# Fitting a minibinder to ribose 5-phosphate isomerase B

How can a small helical protein cover a hydrophobic surface that has charges set around and within it? This site on bacterial ribose 5-phosphate isomerase B mixes leucines and a phenylalanine with glutamates and arginines, so a binder must bury the former while leaving the latter access to water or partners. All structures and outcomes here come from computer modelling and, though plausible, are untested by experiment.

Target: MDIYVGADHAGFELKQLLLPLLAPYGRVVDVGTHSNESVDYPDFARLVCEGVQGHENACGVLICGTGVGMSIAANRFNGIRAALCHDGGFTARLARQHNDANVLCLGSRLSTLELASASVTLFFETSFEGGRHSRRVEKLESLCE

Starting binder: MSLFDRIRDAFARFLSREYVEALRRARRAIREMAGGDEGERRRIQARAAPANPRRSLREMEEVDRFLDSLD

A model of the two together, with the target as the first chain:
Amino acid sequence: MDIYVGADHAGFELKQLLLPLLAPYGRVVDVGTHSNESVDYPDFARLVCEGVQGHENACGVLICGTGVGMSIAANRFNGIRAALCHDGGFTARLARQHNDANVLCLGSRLSTLELASASVTLFFETSFEGGRHSRRVEKLESLCE
Amino acid sequence: MSLFDRIRDAFARFLSREYVEALRRARRAIREMAGGDEGERRRIQARAAPANPRRSLREMEEVDRFLDSLD
């Protein structure tokens, strides 16, 4: 699995701390940012989402101050199903199970490192359930046409 | 602490064994990053949330209390 990871300046330090925790799940591609200097979060959402669109069995992680901007930006890309998760992984697990989410969005202002780490764990260790959820995901995908 | 809060907390303990295990693994991994030093663990936590490190540290302590309550 290829894992594309991006953050703006508000998410930079959390990204750096999460990178080693992502390594067990696949090849990590860090698209930036690479410092605390101010940047525009949509640029990093684009890089992650284009990576995920370009690869079968790829996922993304996007981090900003609240994660909200990243989730809005990511969901503008066809085939991207981004989930914003602040509850330490409960939502991340359900997003995988029911919605076949392929991008996890986190907020550095809204989570501790333990909660963000648990969200990563549950996102990457939970499989899509298929079944009745497949039809709903197909309907969701048809909205992007 | 309200009755509603106690009911919510009890349900959280039963919501998912996977959720509790993910939190335990996360705390273990971060303690390893810190070399078993609680002072370093707190510095790492504050680094992860530079905009509001005090809130981040309080929430870390809440996770600890939650996990410890499940002995």

The binder's helix 2 lays Ala22, Leu23, Ala26 and Ile30 along the target helix spanning Leu113 to Glu125. From helix 3, Arg41 and Arg47 form salt bridges with target Glu114 and Glu13, while helix 4 reaches target Arg109, Thr112 and Leu115. Each step alters the best design so far, the parent, and is judged against it.

## Helix 2 and its neighbours

Step 1. What does Y19D+L57V do to the starting design?

Prediction: The pair is predicted to be advantageous and becomes the parent. Binder Tyr19 lay against target Gly88, Gly89 and Phe90 and hydrogen-bonded to the Asp87 backbone. Asp19 keeps the Phe90 contact and forms a salt bridge with target Arg93, while binder Met60 gains contact with target Glu114 and binder Gln45 loses its hydrogen bond to it. The new charge pair is a plausible cause, although Val57, away from the target, may also contribute.

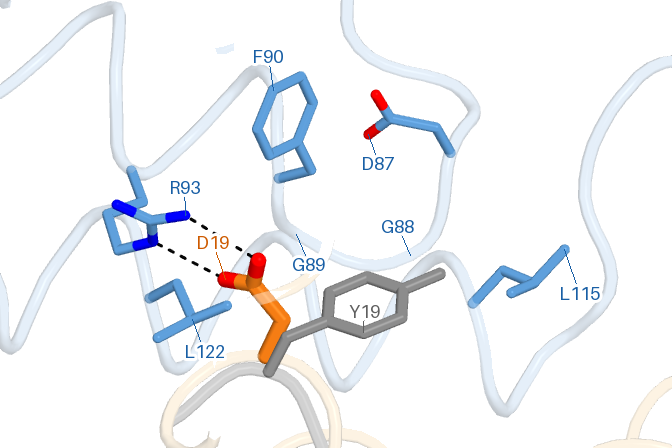
Y19D near Phe90 and Arg93, with the old side chain gray, the new one orange and the target's residues blue. Throughout, dashed lines are the polar contacts of just the one model drawn; the description keeps to bonds found in a majority of the models.

Step 2. How does D19M+Q45Y+E59A fare?

Prediction: It is predicted to be severely damaging, leaving no reliable bound arrangement, and is discarded. Methionine cannot form the salt bridge with target Arg93, and tyrosine replaces a glutamine that hydrogen-bonded to the backbone of target Leu113. Binder Glu59 only grazed target Thr112, but the three effects cannot be separated.

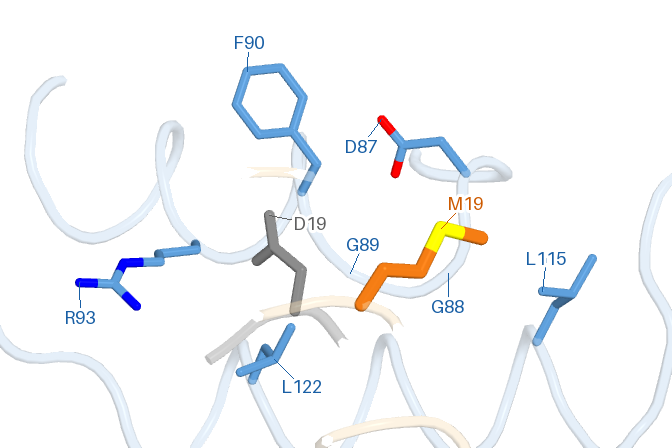
D19M beside target Phe90 and Arg93.

Step 3. What follows from L23I+R25Y?

Prediction: Heavy damage is predicted, and the binder can no longer be placed with confidence. In the parent, which stays, Leu23 nestles against target Gly88, Leu115 and Ala118, and Arg25 pairs with target Glu125. Isoleucine branches closer to the backbone and tyrosine lacks the positive charge, so either could be responsible.

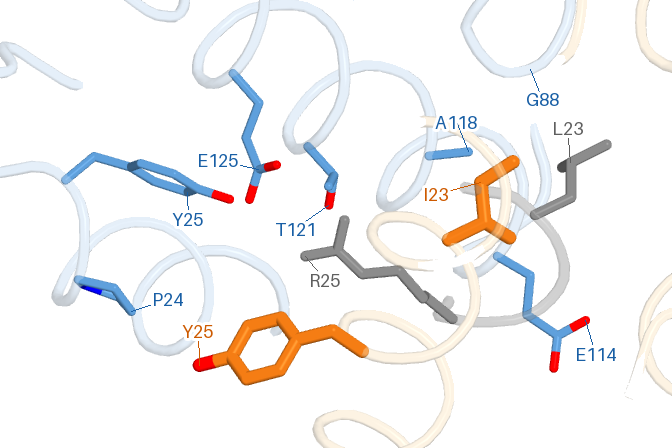
L23I+R25Y with target Gly88, Ala118 and Glu125.

Step 4. What is the effect of A29V?

Prediction: This substitution is predicted to be tolerated, without a gain that would replace the parent. Alanine and valine both just brush target Leu21, suggesting spare room here. Elsewhere, binder Phe11 comes to rest on target Phe90.

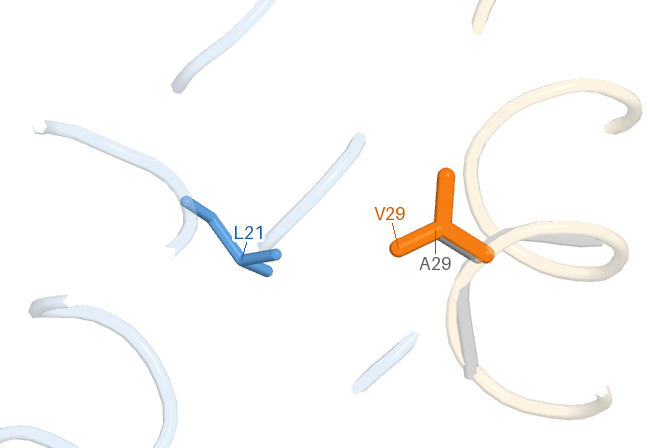
A29V beside target Leu21.

Step 5. How does the isomer swap I30L compare?

Prediction: It is predicted to be strongly damaging and is dropped. Both side chains touch target Leu113 and Glu114, while binder Arg27 replaces Met60 against Glu114. These contacts do not explain so large a loss, though the exact shape at position 30 may matter.

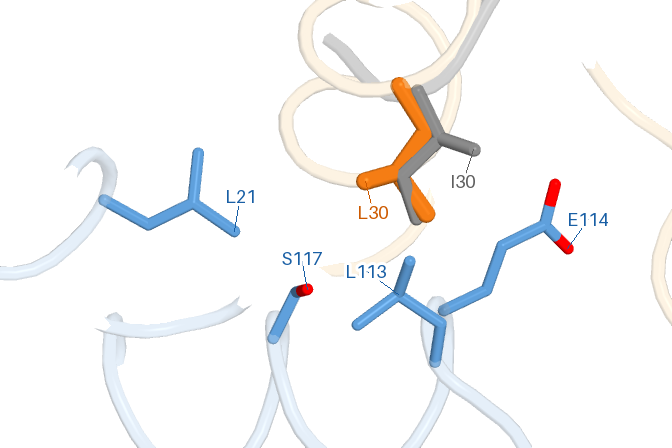
I30L against target Leu113 and Glu114.

Step 6. What happens with E18K+A22P+I30V?

Prediction: The combination is predicted to be damaging, so the parent stands. Binder Lys18 brings a positive charge close to target Arg93. Pro22 keeps target Thr121 and Leu122 but loses Ala118, as does binder Ala26, while Val30 retains the isoleucine's partners. Charge repulsion and a proline, which cannot donate a helical backbone hydrogen bond, are both reasonable suspects.

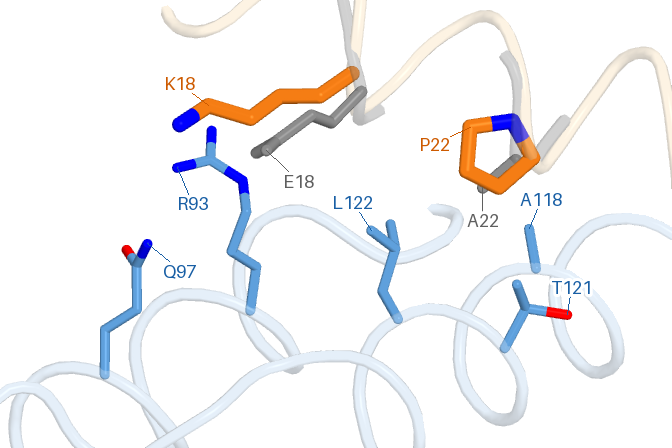
E18K+A22P near target Arg93, Ala118, Thr121 and Leu122.

Step 7. What does L23G do?

Prediction: The change is predicted to be very damaging, with no dependable complex, and is rejected. Glycine removes the side chain that filled the space between target Gly88, Leu115 and Ala118. It also favors helices less than leucine does, so both packing and helix 2 itself may suffer.

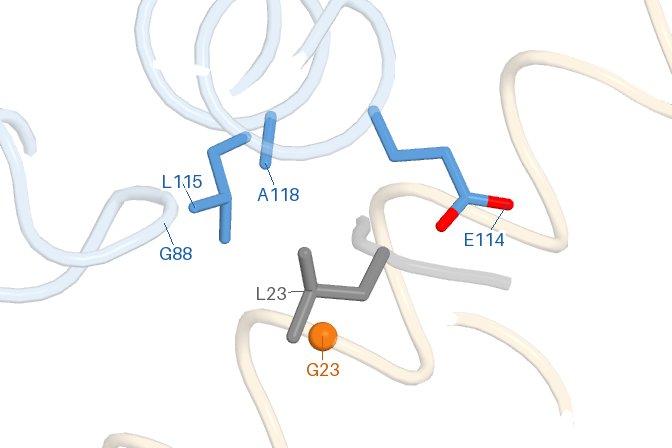
L23G among target Gly88, Leu115 and Ala118.

## Around target Glu114 and Phe90

Step 8. How does the design respond to R41K+E59Y?

Prediction: These substitutions are predicted to be damaging and are not kept. Binder Lys41 preserves the charge but loses arginine's salt bridge with target Glu114, perhaps through shorter reach. Tyr59 finds target Leu115, binder Ala48 meets target Leu113, and binder Gln45 shifts from target Thr112 and the Leu113 backbone to Glu114. The new contacts apparently do not repay the lost ones.

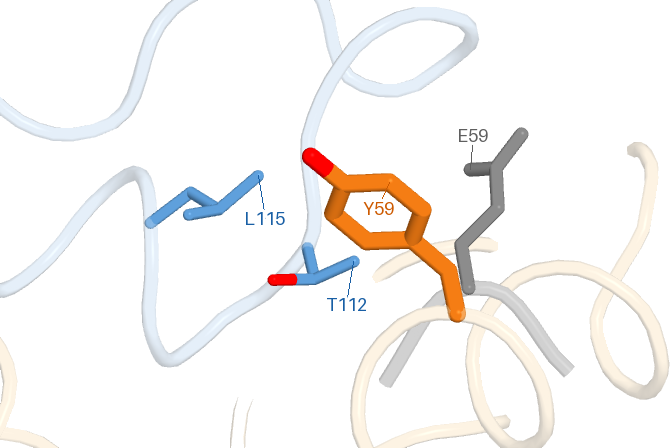
E59Y near target Thr112 and Leu115.

Step 9. Where does S16Y+D19V+R25N lead?

Prediction: It is predicted to be severely damaging, and the parent remains. The variant has no trustworthy placement, but neither Val19 nor Asn25 could maintain the salt bridges with target Arg93 and Glu125. That loss is a likely factor, although tyrosine also adds bulk where binder Ser16 only skimmed Arg93.

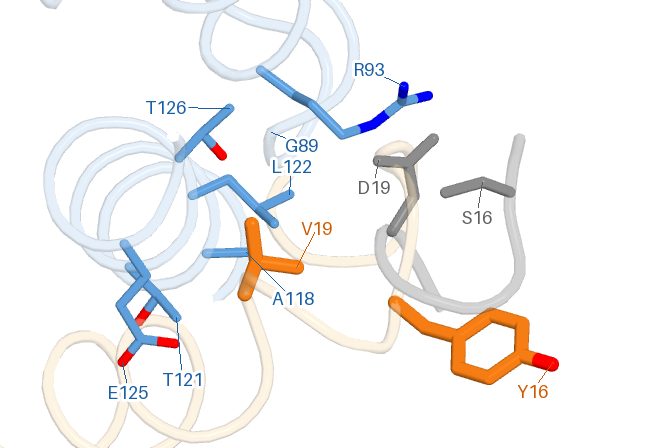
S16Y+D19V near target Gly89, Arg93 and Leu122, with the variant laid onto the parent's pose.

Step 10. What comes of F14Y+Q45V+V63L?

Prediction: Together they are predicted to be advantageous, and all three carry forward. Binder Tyr14 stays on target Phe90. Val45 gives up glutamine's contacts with target Thr112 and the Leu113 backbone and only grazes Glu114, while binder Ala48 settles against Leu113. Binder position 63 moves from target Leu115 to Glu114. No single substitution can take the credit, but the backbone hydrogen bond appears dispensable in this setting.

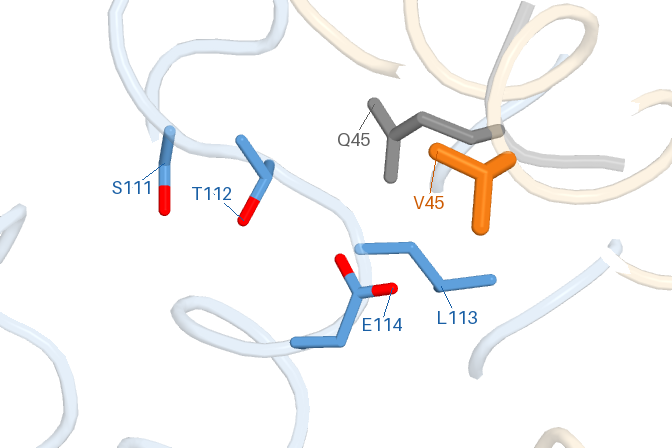
Q45V beside target Thr112, Leu113 and Glu114.

Step 11. How does F11H, in helix 1, compare?

Prediction: Histidine is predicted to be tolerated, leaving the parent in place. It touches target Phe90, whereas the phenylalanine had no lasting contact. As in step 4, reaching Phe90 from this position brings no evident benefit.

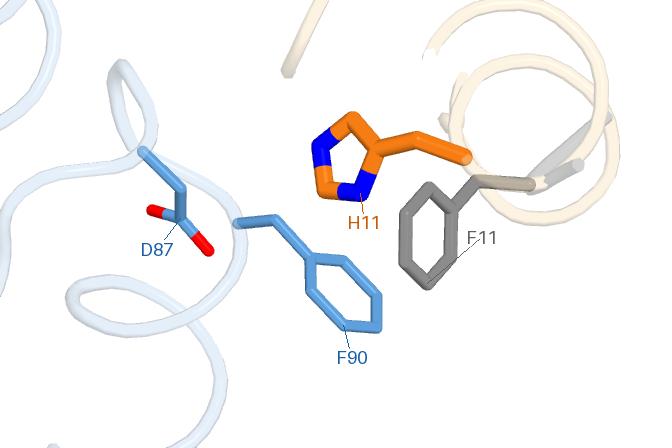
F11H near target Asp87 and Phe90.

Step 12. What does V45K+R47N do to helix 3's side of the interface?

Prediction: The pair is predicted to be strongly damaging and is set aside. Binder Lys45 gains a salt bridge with target Glu114, but Asn47 scarcely reaches target Glu13, where arginine both paired with that charge and lay across Leu17. Binder Ala26 and Glu59 also lose target Ala118 and Thr112, respectively. Salt bridges seem not to be interchangeable, particularly when the original side chain also supplies packing.

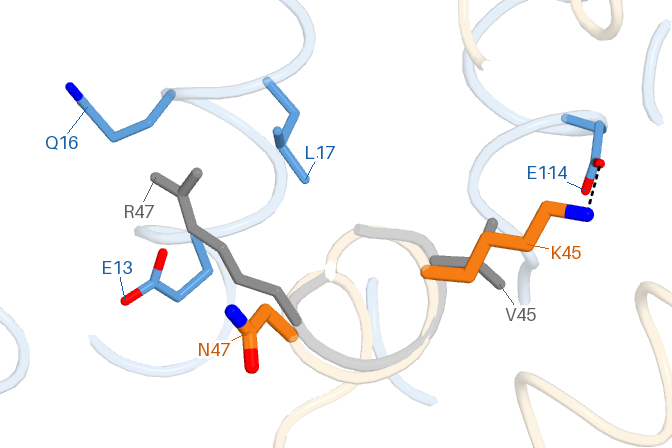
V45K+R47N with target Glu13, Leu17 and Glu114.

Step 13. What should be expected of A26K+E59K+M60Q?

Prediction: This set is predicted to be highly damaging, yields no convincing bound model and is dropped. Binder Ala26 sits close against target Glu114, Ser117 and Ala118, where lysine probably lacks room despite the nearby negative charge. Binder Glu59 and Met60 touched target Thr112 and Glu114, so their replacement may share the blame.

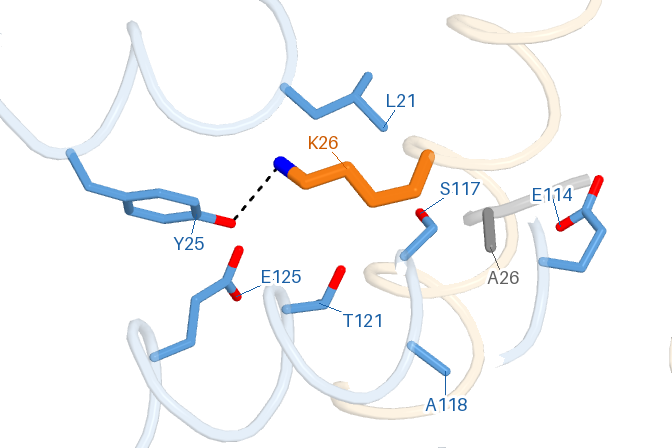
A26K facing target Glu114, Ser117 and Ala118.

## The central patch and its periphery

Step 14. What is the effect of E38P?

Prediction: Proline is predicted to be tolerated here, though it is not adopted. Neither residue makes a stable target contact. Position 38 lies early in the binder's helix 3, where proline is generally easier to accommodate than in mid-helix.

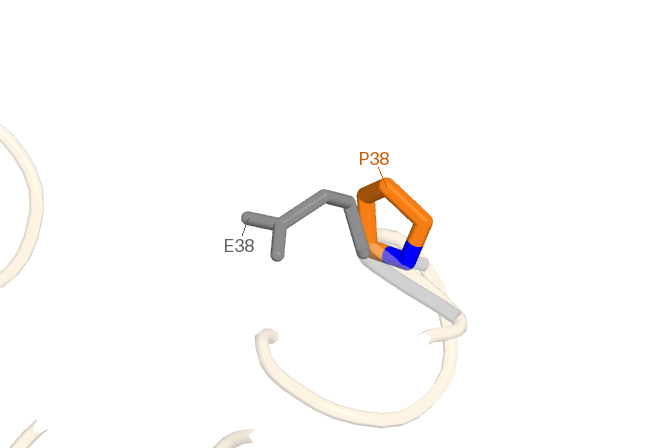
E38P, with no target residue close enough to be drawn.

Step 15. How does L23F fare?

Prediction: The substitution is predicted to be damaging, and leucine stays. In this parent, Leu23 touches target Ala118. Phenylalanine also reaches target Gly88 and Leu115, but binder Tyr14 loses target Phe90. The larger ring may gain its contacts by disturbing the fit nearby.

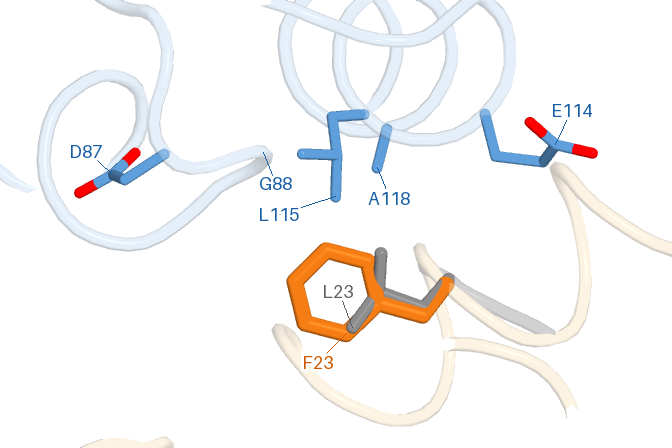
L23F among target Gly88, Leu115 and Ala118.

Step 16. What about L23V?

Prediction: Valine is also predicted to be damaging and is rejected. It still meets target Ala118, and binder Leu63 gains target Leu115, so the contacts offer no clear explanation. Taken with glycine and phenylalanine, it suggests that leucine's size, shape and helix preference suit this position.

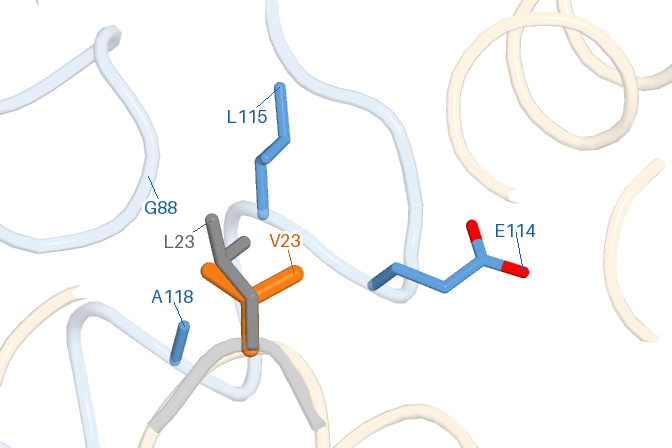
L23V near target Leu115 and Ala118.

Step 17. What does I7L, in helix 1, do?

Prediction: It is predicted to be advantageous and gives a new parent. Neither isomer holds a target contact, yet binder Leu3 now meets target Leu115, binder Leu15 meets target Phe90, and binder Glu18 rests against target Arg93. The effect is presumably indirect, with altered packing inside the binder repositioning its surface.

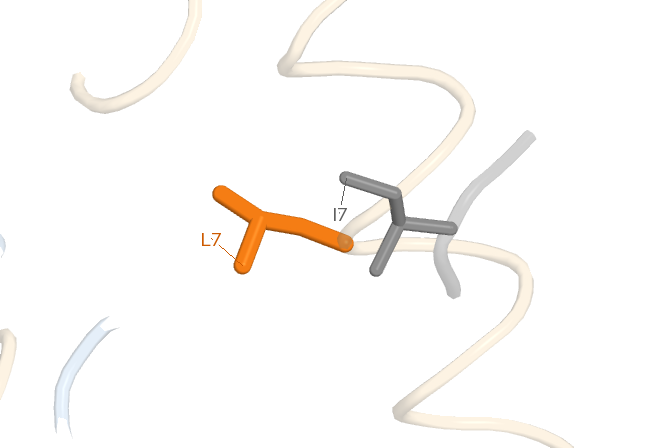
I7L, with no target residue near enough to appear.

Step 18. What follows from L15R+I30F+M60L?

Prediction: The trio is predicted to be severely damaging, with the binder's position left uncertain, and the parent is retained. Arg15 would bring charge to a hydrophobic contact with target Phe90, Phe30 might crowd target Leu113 and Glu114, and Leu60 reshapes another Glu114 contact. Step 5 makes position 30 a suspect without proving it the cause.

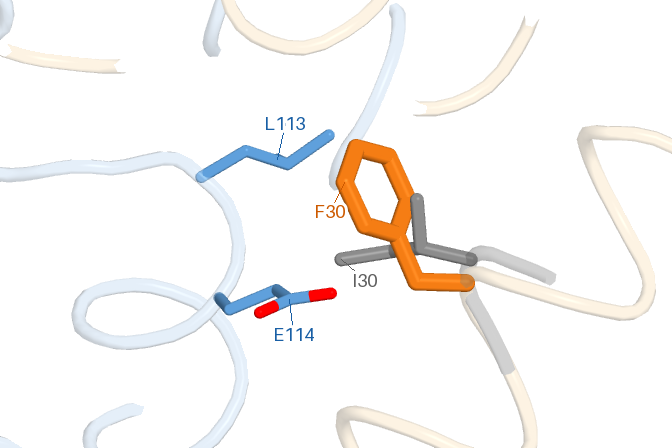
I30F beside target Leu113 and Glu114.

## The whole interface

The best design is that of step 17, carrying I7L+F14Y+Y19D+Q45V+L57V+V63L. Together these substitutions are predicted to be strongly advantageous over the start.

Final binder: MSLFDRLRDAFARYLSREDVEALRRARRAIREMAGGDEGERRRIVARAAPANPRRSVREMEELDRFLDSLD

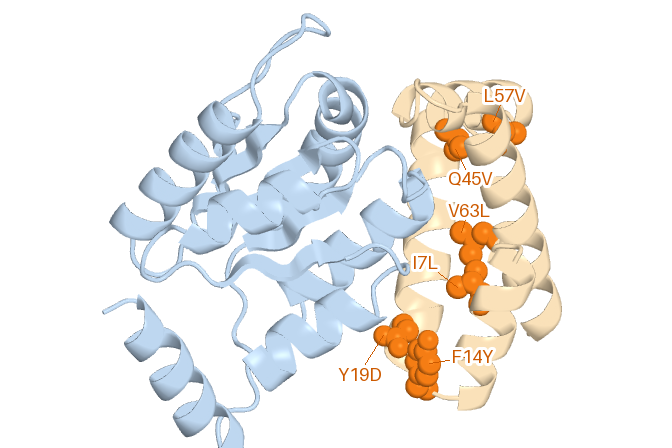
The final complex, with the target pale blue, the binder pale orange and side chains that differ from the start as orange spheres.

The predictions favor a closely fitted helix 2: small Ala22 and Ala26 against the target helix, Leu23 beside target Gly88 and Ala118, and Ile30 on target Leu113 and Glu114. Aromatic and aliphatic side chains extend this patch, with binder Tyr14 and Leu15 on target Phe90, and binder Met33, Ile44 and Ala48 on target Leu21, Leu17 and Leu113.

Around the patch they favor complementary charges: acidic binder residues 18 and 19 for target Arg93, and arginines at 25, 41 and 47 for target Glu125, Glu114 and Glu13. Positions outside the interface, such as binder Leu7, also deserve attention.

They argue most directly against resizing Leu23 or reshaping Ile30. Less certainly, because those substitutions came in groups, they disfavor proline at binder position 22, bulk at 26, positive charge facing target Arg93, and replacing the arginines that form salt bridges.